# Mutating an antibody against an Alistipes DUF2007 protein

The target is a DUF2007 domain-containing protein from Alistipes: MQDEKMAVLAEYNTITEAEISKSMLDSAGIWSTIHNEYMSSIYPIGTMPARLIVREEDLEKARTLLQHR

The starting antibody Fv, numbered sequentially along each chain (H: heavy, L: light, target residues unprefixed), is: VH: QVQLVQSGAEVKKPGASVKVSCKASGYTSTRYQVNWVRQATGQGLEWMGWINPNDGGTGYAQKFQGRVTMTRNTSISTAYMELSSLRSEDTAVYYCARRIESGTYLSLAYWGQGTTVTVSS VL: QSVLTQPPSVSAAPGQKVTISCSGSSSNGIFLGVSWYQQLPGTAPKLLIYDDNKPPSGIPDRFSGSKSGTSATLGITGLQTGDEADYYCGTLYMDNMVIFVFGGGTKLTVL

A model of the two together, with the target as the first chain:
């Protein structure tokens, strides 16, 4: 069985910013997903941060790739 | 063990479309992009694009923009590549491929057996 | 012209060493990692080298890779008749977009 531990690669102010980075990871073959924060009464509706999530084993690879931008 | 098993050979006429399938096993198919690569007889390898099976996102090589559509069905761990408006120069073997786990940069370690598409009048 | 240029063919005798070059053409793009592929007649490509110089599990030590600037080299020592194949370099290429590209391929003949 595969152990899939996840890590937060980056946080963005908008989902659109996260999607740009995710597209670059996809082109390089690094799996990622975008999670928005939810159930926080601190954030106004429509301004929640977006997290770009990768596998823990890919964290350094993903950081290296994004630095080339 | 990772396996990519492709659909069988196709014979098509110019102007038709072809849809090639790639069934993944031995890993969680939604966790890795599927790349498509073709090779005309006696010619080199040509990268066509990728699909992310998790969300259906795609990226295509400029040469194929407007003619290629990549899709997936996650319930059967299968990716598809459809090429439309076929011409004789589209006669090739079409491969699906997946990256090596350990690489920092994209390197294609797992390959399907290839699907021969012949376009002839 | 291709972004990656390889010689069309190379040849050497059994037991000898051969090298296959892969040269990036002049451009504003960045080459992010070089990989090498062996294609035996009638088969799918097989990954020999990833990330410039790393072999996957099961690849013999006699296959090696190196990169300097925009040029890369595949080395094969102890050449065997079973090494007769087509060899491709590939890279993740970045300019305005990120794409994958292959070199044109090199036919290795073992005499």
């Amino acid at each position: 069985m595969q152990d899939e531990k996840m890590a937060v690669l980056a946080e963005y102010n908008t989902i659109t910013e996260a999607e740009i980075s995710k597209s670059m990871l996809d082109s390089a073959g690094i799996w990622s997903t975008i999670h928005n924060e939810y159930m926080s009464s601190i954030y106004p509706i429509g301004t929640m941060p977006a997290r770009l999530i990768v596998r823990e084993e890919d964290l350094e690879k993903a950081r290296t790739l994004l630095q080339h931008r | 063990q990772v396996q990519l098993v492709q659909s069988g050979a196709e014979v098509k006429k110019p102007g038709a479309s072809v849809k090639v399938s790639c069934k993944a096993s031995g890993y969680t198919s939604t966790r890795y992009q599927v790349n498509w690569v073709r090779q005309a007889t006696g010619q080199g390898l040509e990268w066509m694009g990728w699909i992310n099976p998790n969300d259906g996102g795609t990226g295509y090589a400029q040469k194929f923009q407007g003619r290629v559509t990549m899709t997936r069905n996650t319930s059967i761990s299968t990716a598809y590549m459809e090429l439309s408006s076929l011409r004789s120069e589209d006669t090739a073997v079409y491969y699906c491929a997946r990256r090596i786990e350990s690489g920092t940069y994209l390197s294609l370690a797992y390959w399907g057996q290839g699907t021969t598409v012949t376009v002839s009048s | 012209q291709s972004v990656l240029t390889q010689p069309p063919s190379v040849s050497a005798a059994p037991g000898q060493k051969v090298t296959i070059s892969c040269s990036g053409s002049s451009s504003n793009g960045i080459f992010l990692g070089v990989s090498w592929y062996q294609q035996l007649p009638g088969t799918a490509p097989k990954l020999l080298i990833y990330d410039d110089n790393k072999p996957p599990s099961g690849i013999p030590d006699r296959f090696s890779g190196s990169k300097s600037g925009t040029s890369a080299t595949l080395g094969i020592t102890g050449l065997q008749t079973g090494d007769e194949a087509d060899y491709y370099c590939g890279t993740l290429y970045m300019d305005n977009m990120v794409i994958f590209v292959f070199g044109g391929g090199t036919k290795l003949t073992v005499l």

Every structure and binding outcome here is a computational prediction, not a measurement.

Do H:Q33L and H:G103D do anything to binding? In the starting design, our first reference, H:Q33 hydrogen bonds to D26 and the I30 backbone, while H:G103 grazes K61. Yes, they sharply weaken predicted binding, leaving no reliable pose. Leucine cannot make glutamine's hydrogen bonds, which may contribute.

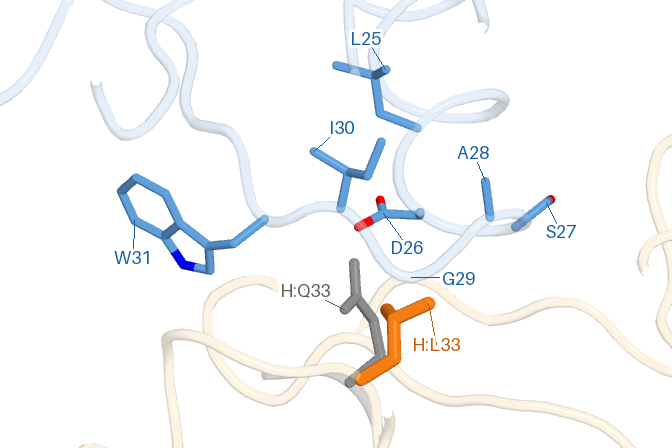
H:Q33L overlaid on the reference pose near D26, G29 and I30, with the old side chain gray, the new one orange and target residues blue. Throughout, dashed lines are the polar contacts of just the one model drawn; the text counts only contacts that most of the models share.

Can we make H:W50L and H:N52D without losing binding? H:W50 rests on D26 and S27, and H:N52 hydrogen bonds to D26. No, predicted binding drops steeply. Plausibly, leucine covers less of this helix and aspartate repels D26.

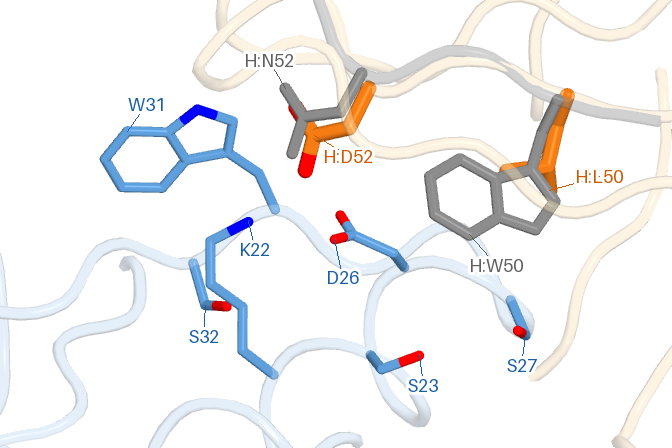
H:W50L and H:N52D overlaid on the reference pose near D26 and S27.

Do L:L32P and L:L92N strengthen or weaken the complex? These leucines sit against H68 and A28, respectively. The mutations weaken it greatly in the prediction. Proline may distort its loop, and polar asparagine seems a poor partner for the methyl group of A28.

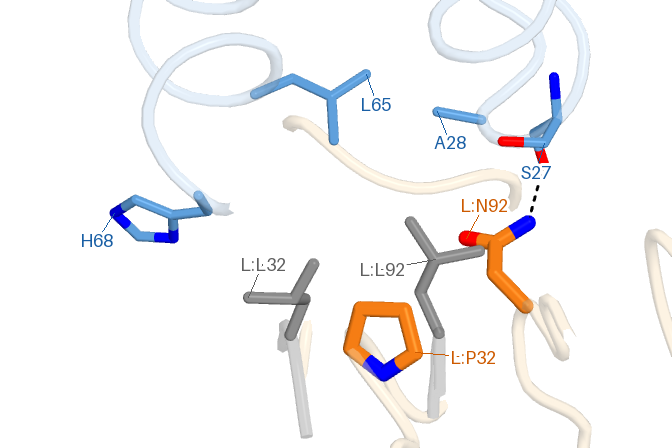
L:L32P and L:L92N with A28 and H68.

What is the best estimate for H:W50Y with L:M94L? The tryptophan covers D26 and S27, and the methionine touches M24 and H68. Binding is much weaker, by this estimate. No dependable pose emerges, though tyrosine's smaller ring may cover the helix less well.

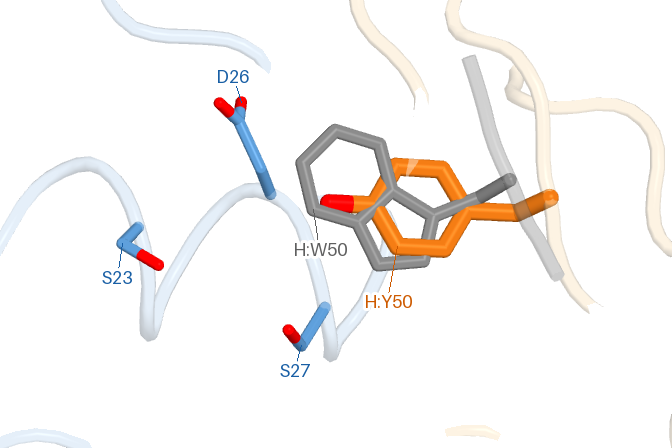
H:W50Y with S23, D26 and S27.

Do H:Y32H, H:R99L and L:L92H affect binding at all? H:Y32 brushes R55, H:R99 hydrogen bonds to the A28 backbone, and L:L92 lies against A28. Yes, modelled binding falls a long way. Disturbing A28's partners in both chains could explain it.

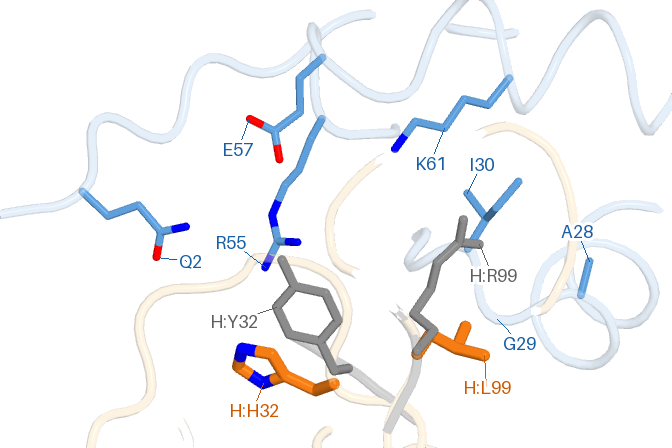
H:R99L and H:Y32H overlaid on the reference pose near A28, G29 and R55.

Is it safe to combine H:Y32N, H:W50Y and H:R99F? The originals skim R55, cover D26 and S27, and bond to the A28 backbone, respectively. No, binding is expected to drop heavily. One possible cause is that phenylalanine's side chain cannot donate a hydrogen bond at the helix end.

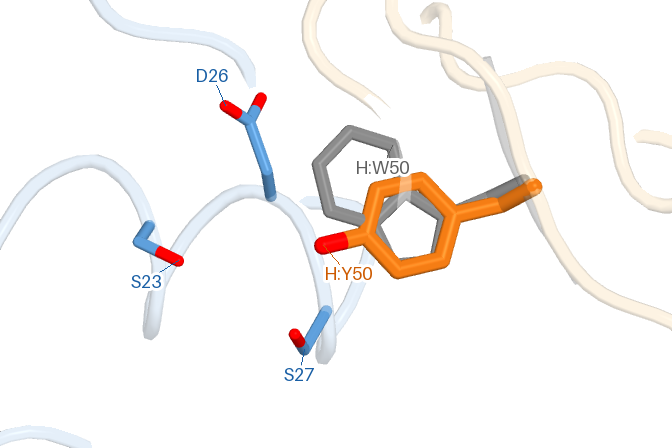
H:W50Y overlaid on the reference pose near D26 and S27.

Do H:N54D, H:Y105W and L:M94L tighten or loosen the complex? H:N54 only grazes W31, H:Y105 touches T64 and hydrogen bonds to H68, and L:M94 contacts M24 and H68. They tighten it in the prediction, and this design becomes the reference.

H:D54 now lies against W31 and hydrogen bonds to it, as suits a carboxylate near an indole NH. H:W105 gives up the H68 bond but spreads over T64 and L65, while L:L94 keeps only H68. Elsewhere, L:I30 reaches H68, H:E101 loses its backbone bond to K61, and H:T104 leaves T64. The W31 bond and broader packing may drive the gain, but this step cannot separate them. Since L:M94L is tolerated here, H:W50Y looks the likelier culprit in their earlier pairing.

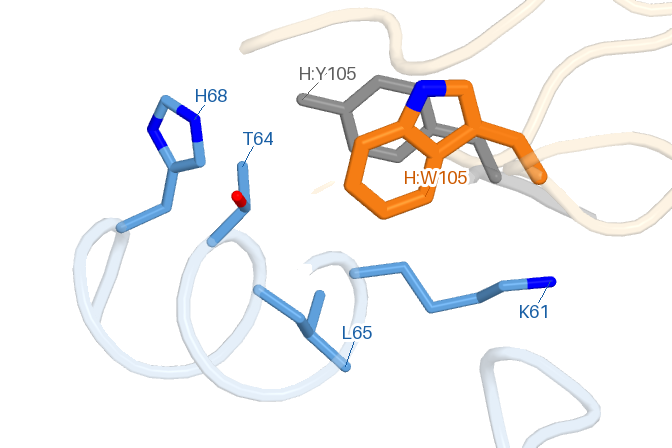
H:Y105W with K61, T64, L65 and H68.

What should we expect from H:W105Y with L:L32Q? The tryptophan rests on T64 and L65, and the leucine on H68. Much weaker binding than the new reference, by this estimate. Both mutations reduce the nonpolar surface facing this helix, a plausible cause.

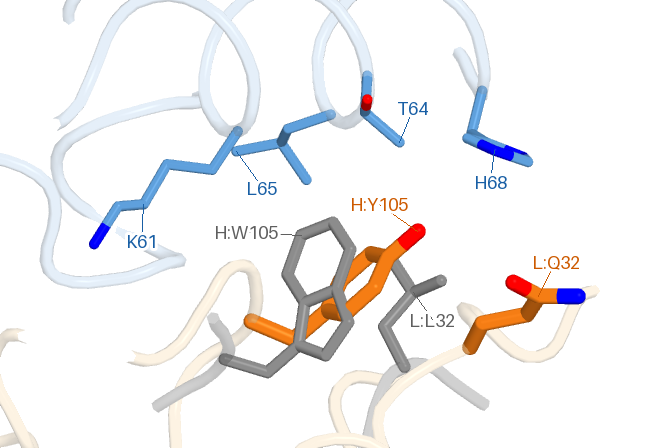
H:W105Y and L:L32Q with T64, L65 and H68.

Do H:L106I and L:L94F make any difference? H:L106 lightly touches S27, A28 and G29, and L:L94 leans on H68. Yes, they weaken predicted binding severely. Both sites stay hydrophobic, so the trouble may be shape: isoleucine branches nearer the backbone, and phenylalanine is bulkier.

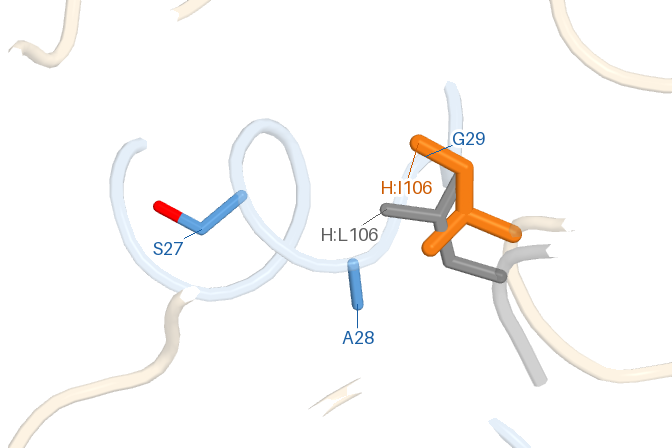
H:L106I with S27, A28 and G29.

Can we introduce H:Q33W and L:L32H and keep binding? H:Q33 bonds to D26 and the I30 backbone, and L:L32 contacts H68. No, computed binding drops sharply. Tryptophan may be too large for glutamine's place, though the histidine could also contribute.

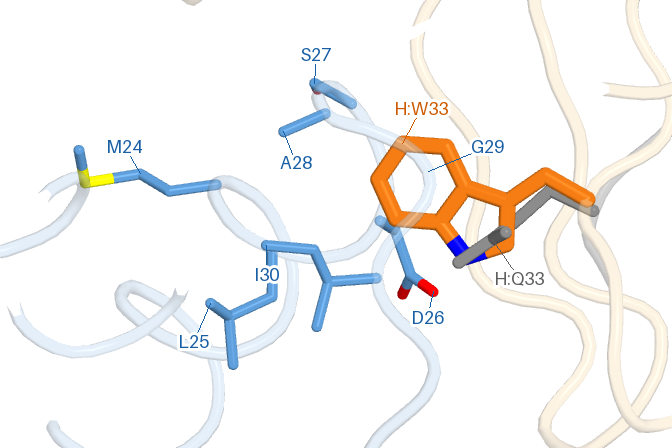
H:Q33W overlaid on the reference pose near D26, G29 and I30.

Is the complex stronger or weaker with H:R31N and L:L94F? H:R31 forms salt bridges with E4 and E57 and lies against R55, while L:L94 touches H68. Far weaker, the prediction says. Losing the salt bridges may matter, but L:L94F has now appeared in two poor designs and is also suspect.

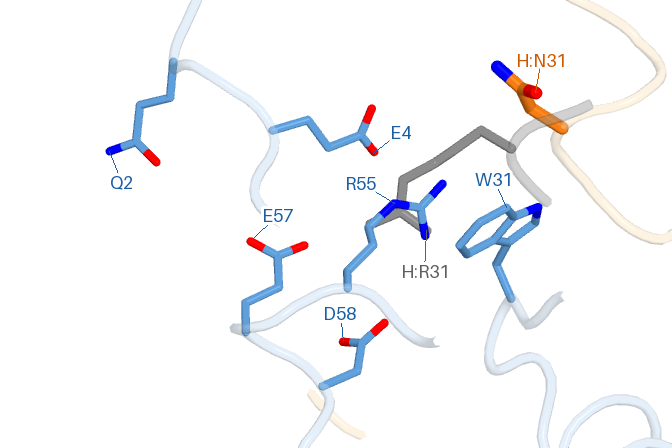
H:R31N with E4, R55 and E57.

How would we estimate the effect of H:R99Y, H:G103W and L:L32Y? H:R99 bonds to the backbone of A28 and G29, H:G103 makes a backbone hydrogen bond with K61, and L:L32 meets H68. The estimate is a large loss of binding. The aromatic rings may crowd the interface, but there is no trustworthy pose to check.

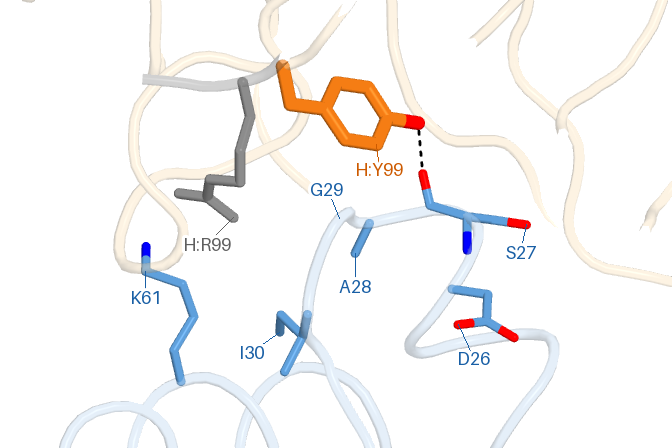
H:R99Y with A28, G29 and K61.

Does binding change with H:W50K, H:D54Y and H:R99Q? H:W50 covers D26 and hydrogen bonds to S27, H:D54 bonds to W31, and H:R99 holds the backbone of A28 and G29. Yes, it is predicted to weaken greatly. This step probably removes too much support around the helix end and the loop after it.

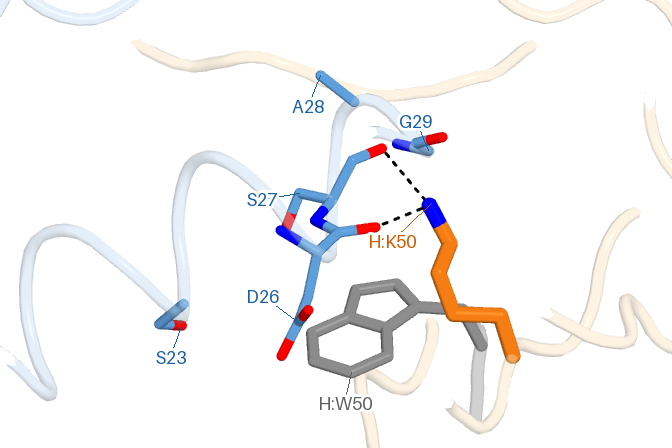
H:W50K with S23, D26 and S27.

Could we adopt H:R31E and H:D54F without worry? The arginine pairs with E4 and E57, and the aspartate bonds to W31. No, expected binding falls steeply. Glutamate likely repels the acidic partners, and phenylalanine cannot replace aspartate's hydrogen bond.

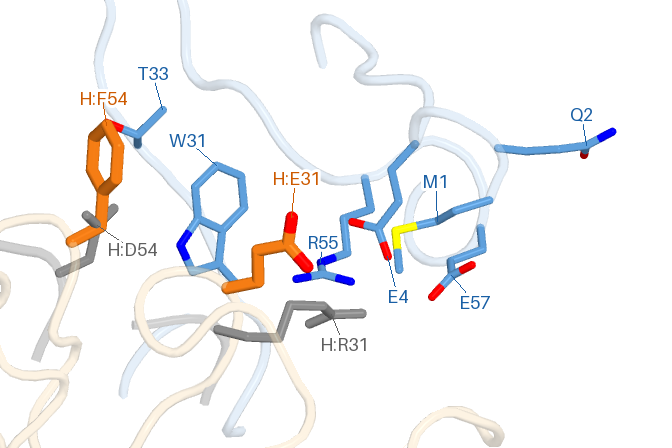
H:R31E and H:D54F with E4, W31 and E57.

Do H:I100L and H:T104S strengthen or weaken the complex? H:I100 has no lasting target contact, and H:T104 rests on K61. They strengthen it in the prediction, and both carry forward into the reference.

H:L100 still makes no steady contact, and H:S104 only brushes D58 and K61, so their own contacts do not explain the gain. Nearby, H:S102 gains a hydrogen bond to R55 and settles against E57. H:Q33 trades its earlier D26 contacts and its I30 bond for a bond to the D26 backbone. The mutations may let the heavy chain's third binding loop sit differently.

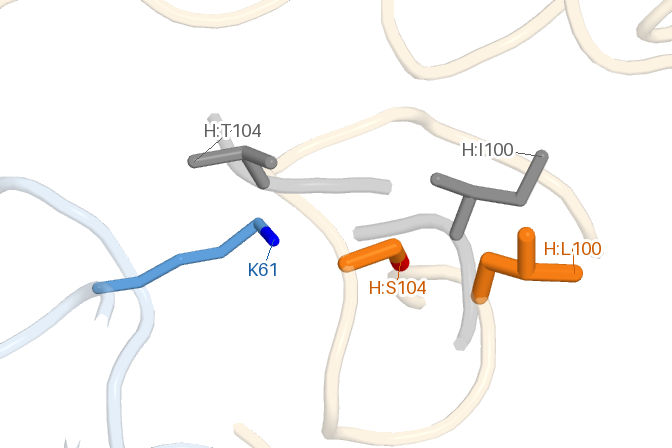
H:I100L and H:T104S with K61.

What is the best guess for H:R31G, H:S102T and L:L92F? H:R31 pairs with E4 and touches W31 and R55, H:S102 bonds to R55 and D58, and L:L92 sits on A28. Far weaker binding, by this estimate. Glycine removes the arginine side chain altogether, and the two larger replacements may fit poorly.

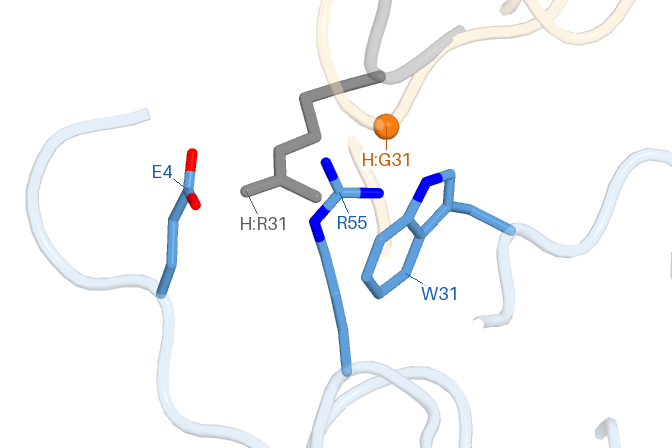
H:R31G with E4, W31 and R55.

Do H:D55E, H:S104T and L:D51S do anything to binding? H:D55 forms a salt bridge with K22 close to D26, H:S104 skims D58 and K61, and L:D51 just reaches K61. Yes, they weaken predicted binding greatly. The longer glutamate may misplace its charge between K22 and D26, though the changes near K61 could matter as much.

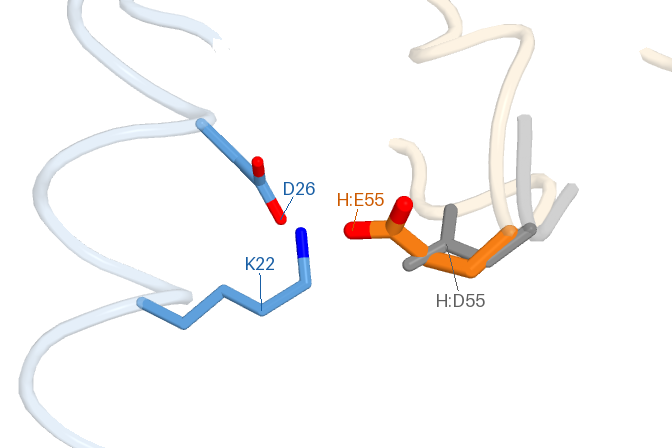
H:D55E overlaid on the reference pose near K22 and D26.

The best design carries H:N54D, H:I100L, H:T104S, H:Y105W and L:M94L. It is predicted to bind far better than the start, with a confidently modelled interface.

Its sequence is: VH: QVQLVQSGAEVKKPGASVKVSCKASGYTSTRYQVNWVRQATGQGLEWMGWINPDDGGTGYAQKFQGRVTMTRNTSISTAYMELSSLRSEDTAVYYCARRLESGSWLSLAYWGQGTTVTVSS VL: QSVLTQPPSVSAAPGQKVTISCSGSSSNGIFLGVSWYQQLPGTAPKLLIYDDNKPPSGIPDRFSGSKSGTSATLGITGLQTGDEADYYCGTLYLDNMVIFVFGGGTKLTVL

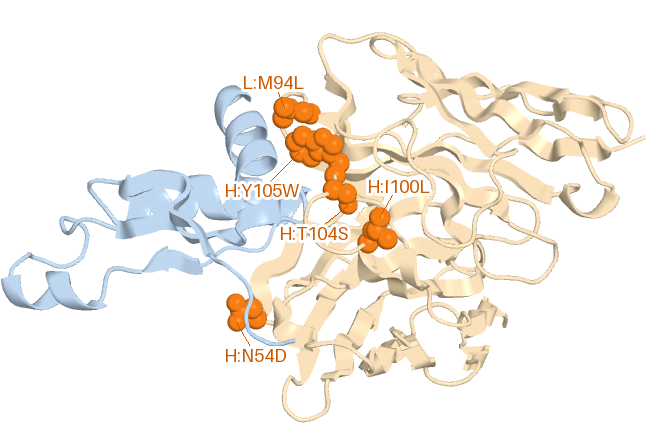
The final complex, with the target pale blue, the binder pale orange and side chains that differ from the start as orange spheres.

So what does this target want? Around the helix end from D26 to G29, the predictions favor hydrogen bond donors for the target backbone (H:Q33 and H:R99), a broad aromatic ring (H:W50), and aliphatic side chains against A28 (H:L106, L:L92 and L:V98). Nearby, they favor complementary charge and polarity: H:R31 for E4, H:D55 for K22 and H:D54 for W31.

Along the helix from E57 to H68, they favor small residues at H:S102, H:G103 and H:S104, then H:W105 against K61 and T64, and aliphatic L:I30 and L:L94 against H68. They disfavor designs that shrink H:W50, remove the positive charge of H:R31, replace H:Q33, H:R99 or L:L32, or put aromatic rings at L:L92 or L:L94. Every step changes several residues together, so these preferences are firmer for the combinations than for any single position.